# Side-chain changes in a helical minibinder against RecX

A phenylalanine in a loop of the target offered an aromatic surface beside helices carrying both small nonpolar and charged side chains. The target was the regulatory protein RecX from a Gammaproteobacteria bacterium, and the binder was a 64-residue minibinder. All structures and outcomes below were computed, and none was tested experimentally.

Target sequence: MTEYDKCLASAQKSLAMREHSKFQLINKLKNKSFDTDIINSVLEHLHNSGFQSDERYTEEYIRYRQNSGYSYEKIVYELKSNGISSDVININLCKFSDDYDVLFEFAKLKIRDRDLEEQKFLARHINNFKARGFENSIILKVIENIKSYEK

Starting binder: MDEDEEERELEREIVESAVKMIRRYIAYFLRKTEGASPEERREELRKLIDEIEALLALVAEMIR

In the starting model, binder Met21, Tyr25, Ala54, Leu55 and Leu58 gathered around that phenylalanine, target Phe51. The binder's first helix also ran past target Gln12, Lys13 and Ala16, with binder Arg24 reaching target Glu19, while its second helix covered target Leu8 and Ala9. All changes were made in the binder, and each variant was compared with its parent, the best design at that point.

## 1. A54F

A54F left the binder far weaker in the prediction. Ala54, on the second helix, had rested against target Phe51, whereas the variant could not be placed reliably on the target. Aromatic rings often pair well, but this position probably lacked room for one. The change was discarded.

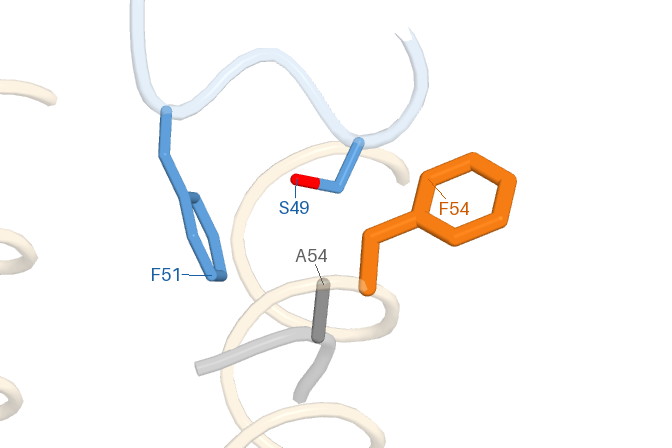
A54F near target Ser49 and Phe51, with the old side chain in gray, the new one in orange and target residues in blue. Only one of the repeated predictions is pictured each time, with dashes for its possible hydrogen bonds; some don't hold up in repeat predictions, and the text doesn't count them.

## 2. R24N/Y25G/L55M

Predicted binding worsened with R24N/Y25G/L55M. Binder Arg24 had hydrogen-bonded to the backbone of target Leu15, lain against Arg18 and formed a salt bridge with Glu19. Binder Tyr25 and Leu55 had both touched target Phe51.

No dependable binding geometry emerged for the variant. Asparagine lacks arginine's reach and charge, and glycine removes the ring and tends to destabilize helices, but the individual effects could not be separated. The parent was retained.

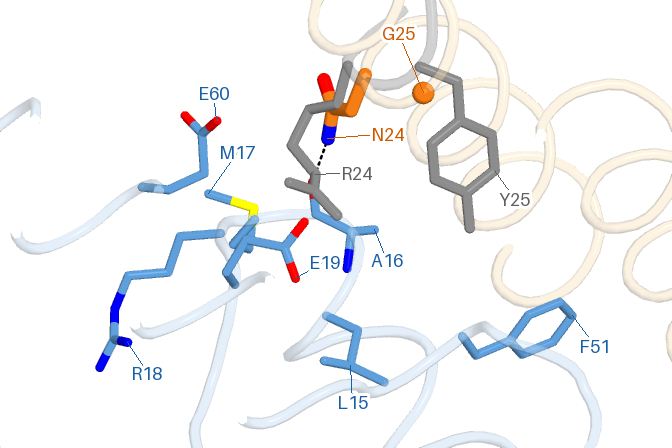
R24N and Y25G near target Leu15, Arg18, Glu19 and Phe51.

## 3. I14V/Y28H/R64M

I14V/Y28H/R64M appeared unfavorable to modelled binding. Binder Ile14 had contacted target Met1 and Ala9 and shared a backbone hydrogen bond with Gln12. Binder Tyr28 had only grazed target Glu59, and the terminal Arg64 had no consistent partner. The variant's position on the target was too uncertain to show which change mattered, and it was set aside.

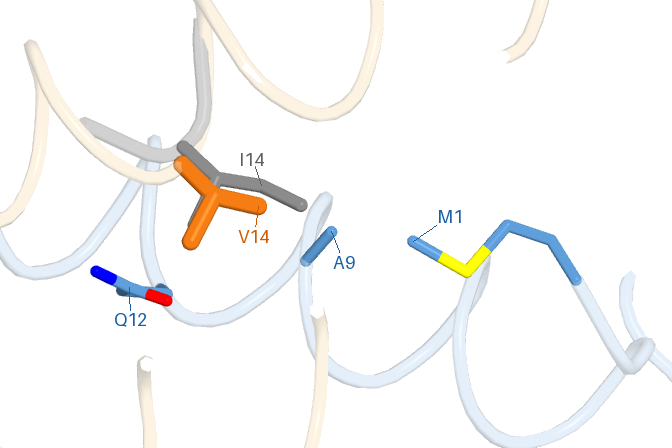
I14V near target Met1, Ala9 and Gln12.

## 4. E51S

E51S strengthened the predicted interaction. Binder Glu51, on the second helix, only brushed target Phe51, as did the serine that replaced it. Removing a charge from the edge of a nonpolar patch may have helped, although the contacts did not explain the gain. This variant became the parent.

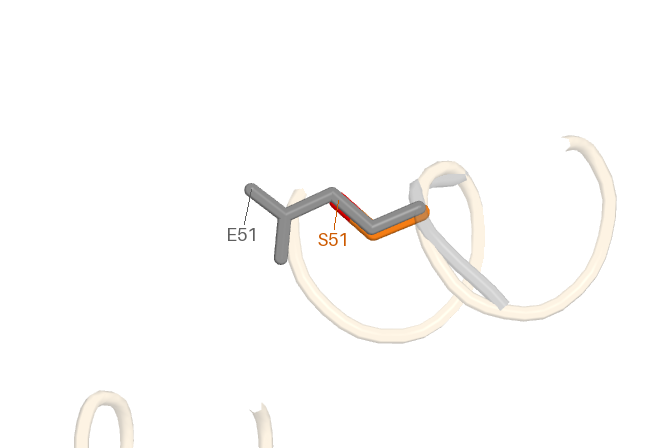
E51S, with no target residue close enough to be drawn.

## 5. M62L

M62L gave a stronger predicted binder and was carried forward. Met62, near the end of the second helix, had covered target Leu8 and Ala9. Leucine kept those contacts and added target Asp5, suggesting that its branched, less flexible side chain fitted this surface better.

Elsewhere, binder Tyr28 gained a hydrogen bond and Lys32 a salt bridge, both with target Glu59, and binder Ala54 settled against target Phe51. Binder Ile14 lost its contact with target Met1, as did binder Tyr25 with target Phe51. The benefit may therefore have involved a shift across the whole interface.

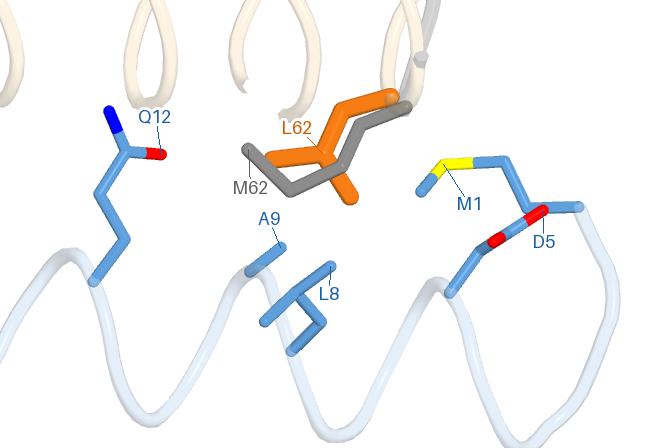
M62L near target Asp5, Leu8 and Ala9.

## 6. S17N

The computed verdict on S17N was a large loss of binding. Ser17, on the first helix, had sat against target Gln12, and with asparagine no reliable arrangement of the complex was found. The larger amide may have been hard to accommodate in this parent, which kept its serine.

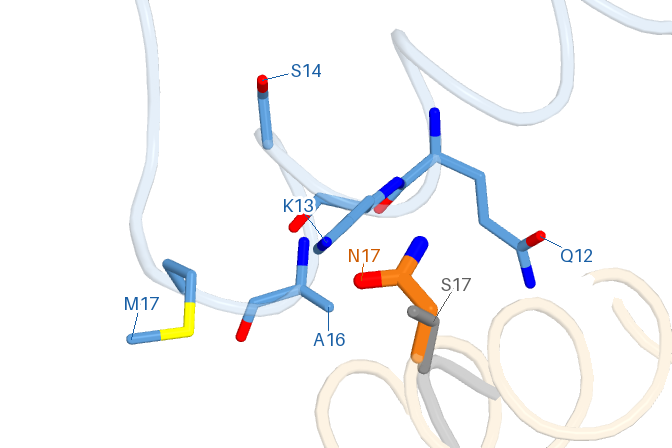
S17N, with the variant laid onto the earlier design's pose, near target Gln12, Lys13 and Ala16.

## 7. E61R

E61R proved favorable to predicted binding. Binder Glu61, on the second helix, had hydrogen-bonded to target His45 but sat close to the like charge of Asp5. Arginine gave up that hydrogen bond, formed a salt bridge with Asp5 and lay against target Tyr4. Turning repulsion into attraction was the likely source of the gain.

Binder Tyr25 also returned to target Phe51, while binder Ile14 lost contact with target Ala9. The new parent carried E51S/E61R/M62L.

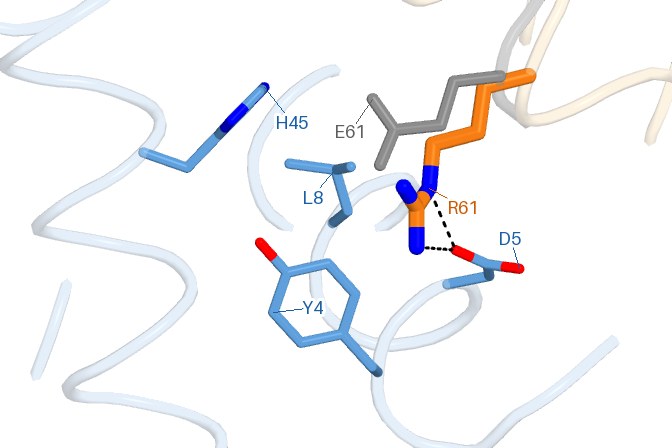
E61R near target Tyr4, Asp5 and His45.

## 8. D2S

D2S left the modelled interaction essentially unchanged. Neither aspartate nor serine at this position in the binder's N-terminal loop held a lasting contact with the target, which was consistent with the lack of effect. The change was not kept.

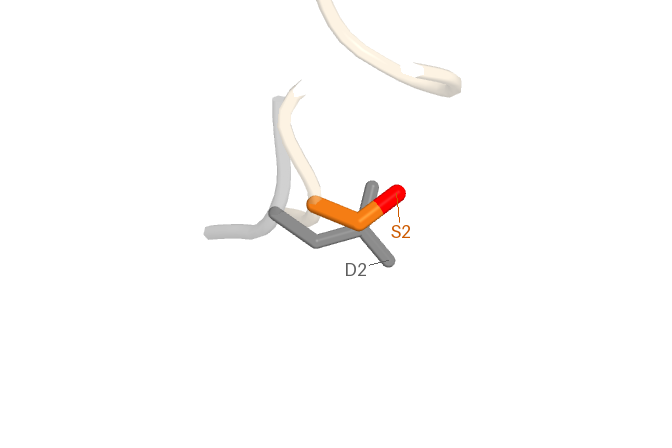
D2S, with no target residue near enough to be shown.

## 9. S17N

S17N, now made in the parent containing Arg61, again produced a much weaker predicted binder. This time the complex could be interpreted: binder Ser17 had contacted target Gln12, whereas asparagine lay against Lys13 and Ala16 instead.

Farther along the helix, binder Tyr28 lost contact with target Glu60. Binder Lys32 lost its salt bridge with target Glu59, although it also moved away from the like charge of Lys95. The substitution may thus have loosened the helix's hold on the acidic patch in this background. It was discarded.

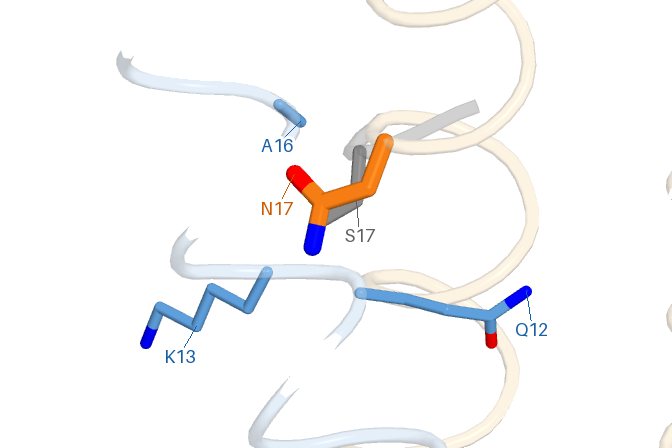
S17N near target Gln12, Lys13 and Ala16.

## 10. R31K

Predicted binding declined with R31K. Binder Arg31, late in the first helix, had formed a salt bridge with target Glu60 while lying against the similarly charged Arg63. Lysine stayed beside Arg63 but lost the bridge, and binder Tyr28 also lost contact with Glu60. Positive charge alone was apparently insufficient, perhaps because arginine's longer reach and broad guanidinium group were needed. Arg31 was retained.

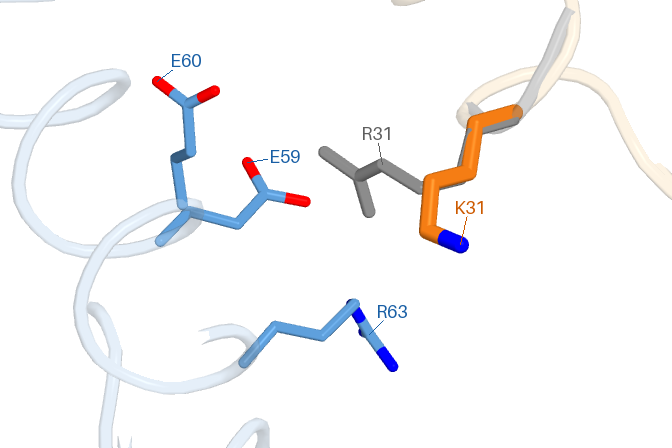
R31K near target Glu59, Glu60 and Arg63.

## 11. I14V/S17N/K20L

I14V/S17N/K20L appeared strongly unfavorable to computed binding. Binder position 14 lost its backbone hydrogen bond with target Gln12 and kept only a marginal contact. Binder Asn17 again lay on target Lys13 and Ala16 rather than Gln12. Binder Leu20 merely skimmed target Ala16 and Met17, where lysine had rested on Ala16.

On the second helix, binder Arg61 left target Tyr4 and binder Leu62 left target Ala9, while binder Lys32 moved away from target Lys95. The interface seemed looser overall, but no single change could be blamed. The parent stood.

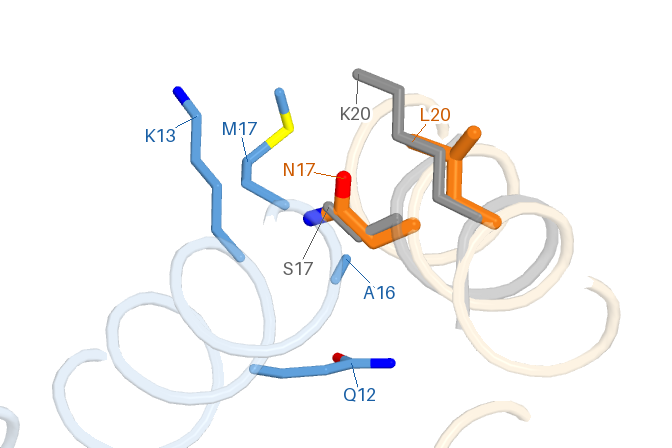
S17N and K20L near target Gln12, Lys13, Ala16 and Met17.

## 12. R61N

R61N greatly weakened the predicted interaction and was dropped. Binder Arg61 had paired with target Asp5 and lain against Tyr4, whereas the short, neutral asparagine made no stable contact. This supported the inference that a long, positive side chain was useful here, beyond simply removing the original glutamate.

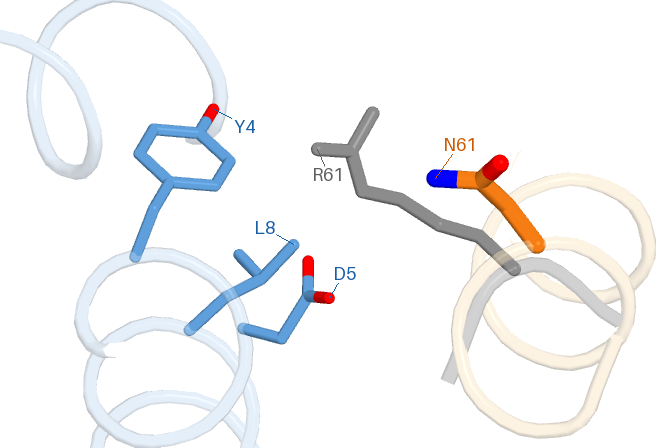
R61N near target Tyr4, Asp5 and Leu8.

## 13. V59M/R61Q/L62I

V59M/R61Q/L62I left the binder far weaker in the model. Binder Val59 had grazed target Gln12, and methionine found no regular partner. Binder Gln61 lacked the salt bridge with target Asp5 and only brushed Tyr4 and His45. Binder Ile62 kept target Leu8 but lost Asp5 and Ala9.

Binder Ile14 regained target Ala9, which evidently did not compensate. The outcome agreed with the earlier loss of Arg61, although the three changes were not separated. None was kept.

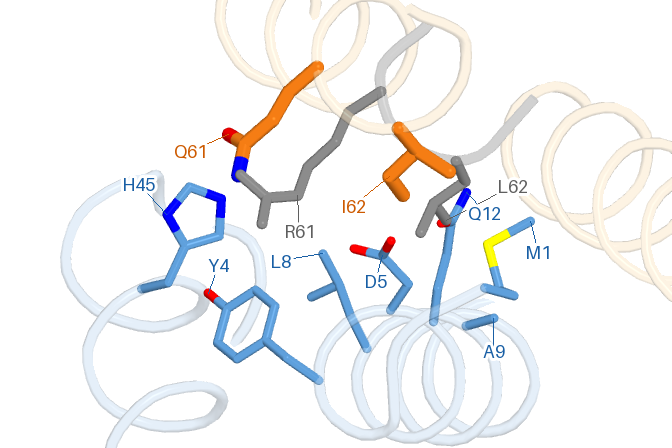
L62I and R61Q near target Tyr4, Asp5, Leu8, Ala9 and His45.

## 14. A18G

Predicted binding held about steady with A18G. Alanine and glycine at this first-helix position both made only glancing contact with target Gln12, so the methyl group probably contributed little. The parent kept Ala18.

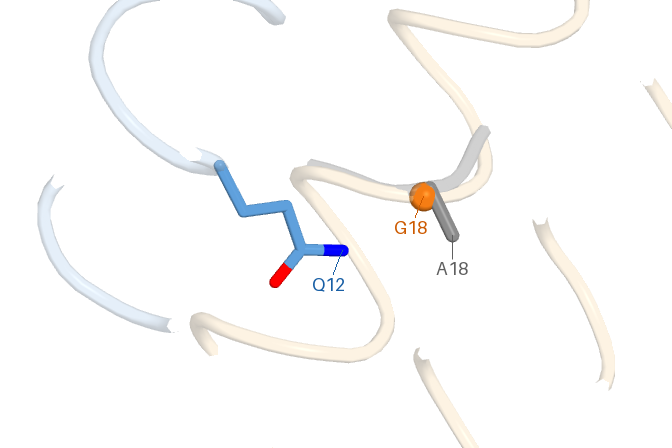
A18G near target Gln12.

## 15. S17N/K20L/Y28R

S17N/K20L/Y28R appeared favorable to modelled binding and became the parent. Binder Tyr28 had contacted target Arg56, Glu59 and Glu60, with a hydrogen bond to Glu59. Arginine formed salt bridges with both glutamates, despite lying against the like charge of Arg56. Binder Asn17 now kept the serine's contact with target Gln12 while adding Lys13 and Ala16. Binder Leu20 rested on target Ala16 as lysine had, and binder Tyr25 lost contact with target Phe51.

S17N had been strongly unfavorable alone and in I14V/S17N/K20L, so its effect seemed to depend on its surroundings. One possibility was that Arg28 secured the helix at the acidic patch and allowed the asparagine to fit. Y28R was never tested alone, however, so the gain could be assigned only to the combination.

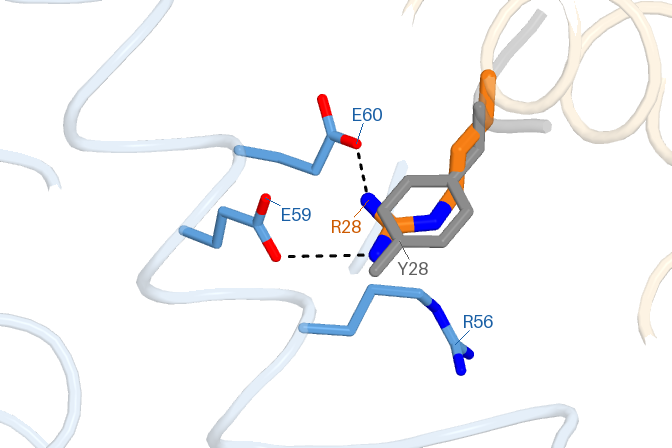
Y28R near target Arg56, Glu59 and Glu60.

## 16. E7R

E7R had little effect on the predicted interaction. Neither glutamate nor arginine at this position early in the first helix engaged the target consistently, so the reversed charge presumably had no partner to act on. It was not adopted.

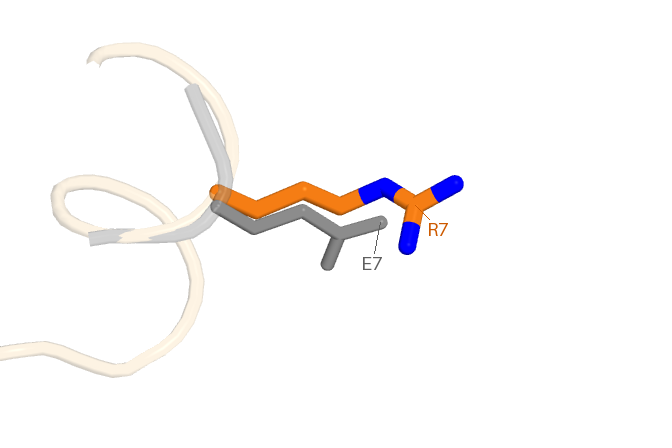
E7R, with no target residue close enough to appear.

## 17. E53R

E53R yielded about as good a predicted binder as its parent. Although it lay on the second helix next to binder Ala54, position 53 made no persistent target contact with either side chain. The parent was retained.

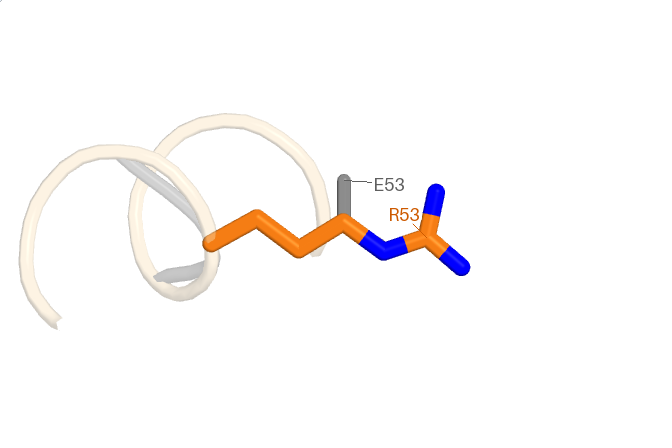
E53R, with no target residue within drawing range.

## What the target favored

The best design was variant 15, which carried S17N/K20L/Y28R/E51S/E61R/M62L. Its predicted binding was far better than that of the starting design, and its interface was modelled with confidence.

Final binder: MDEDEEERELEREIVENAVLMIRRYIARFLRKTEGASPEERREELRKLIDSIEALLALVARLIR

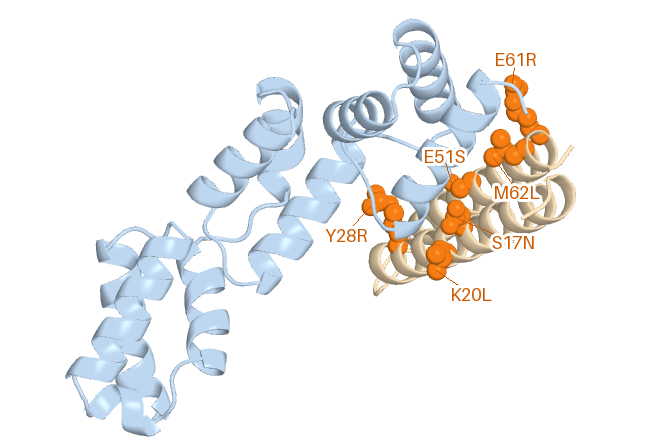
The whole final complex, with the target in pale blue, the binder in pale orange and the side chains that differ from the start as orange spheres.

The predictions favored a nonpolar core around target Phe51 and Leu8, supplied by binder Met21, Ala54, Leu55, Leu58 and Leu62. Position 54 did better as alanine than as phenylalanine, and position 62 did better as leucine than as methionine. At the edge of this core, serine was preferred to glutamate at binder position 51.

Around the core, the models favored long, positive side chains facing the target's acids. Binder Arg61 paired with target Asp5, and binder Arg28, Arg31 and Lys32 engaged target Glu59 and Glu60. Single changes supported arginine at positions 31 and 61 most directly. Binder Arg24 with target Glu19, binder Glu13 with target Lys13, and binder Ile14 with target Gln12 completed the polar contacts, though their contributions were not isolated.

The predictions argued against a bulky ring at binder position 54, an acidic or shorter neutral residue at 61, and lysine at 31. Asn17 was favored only together with Leu20 and Arg28, and was strongly disfavored alone. The changes tried at binder positions 2, 7, 18 and 53, which had little or no target contact, made little computed difference.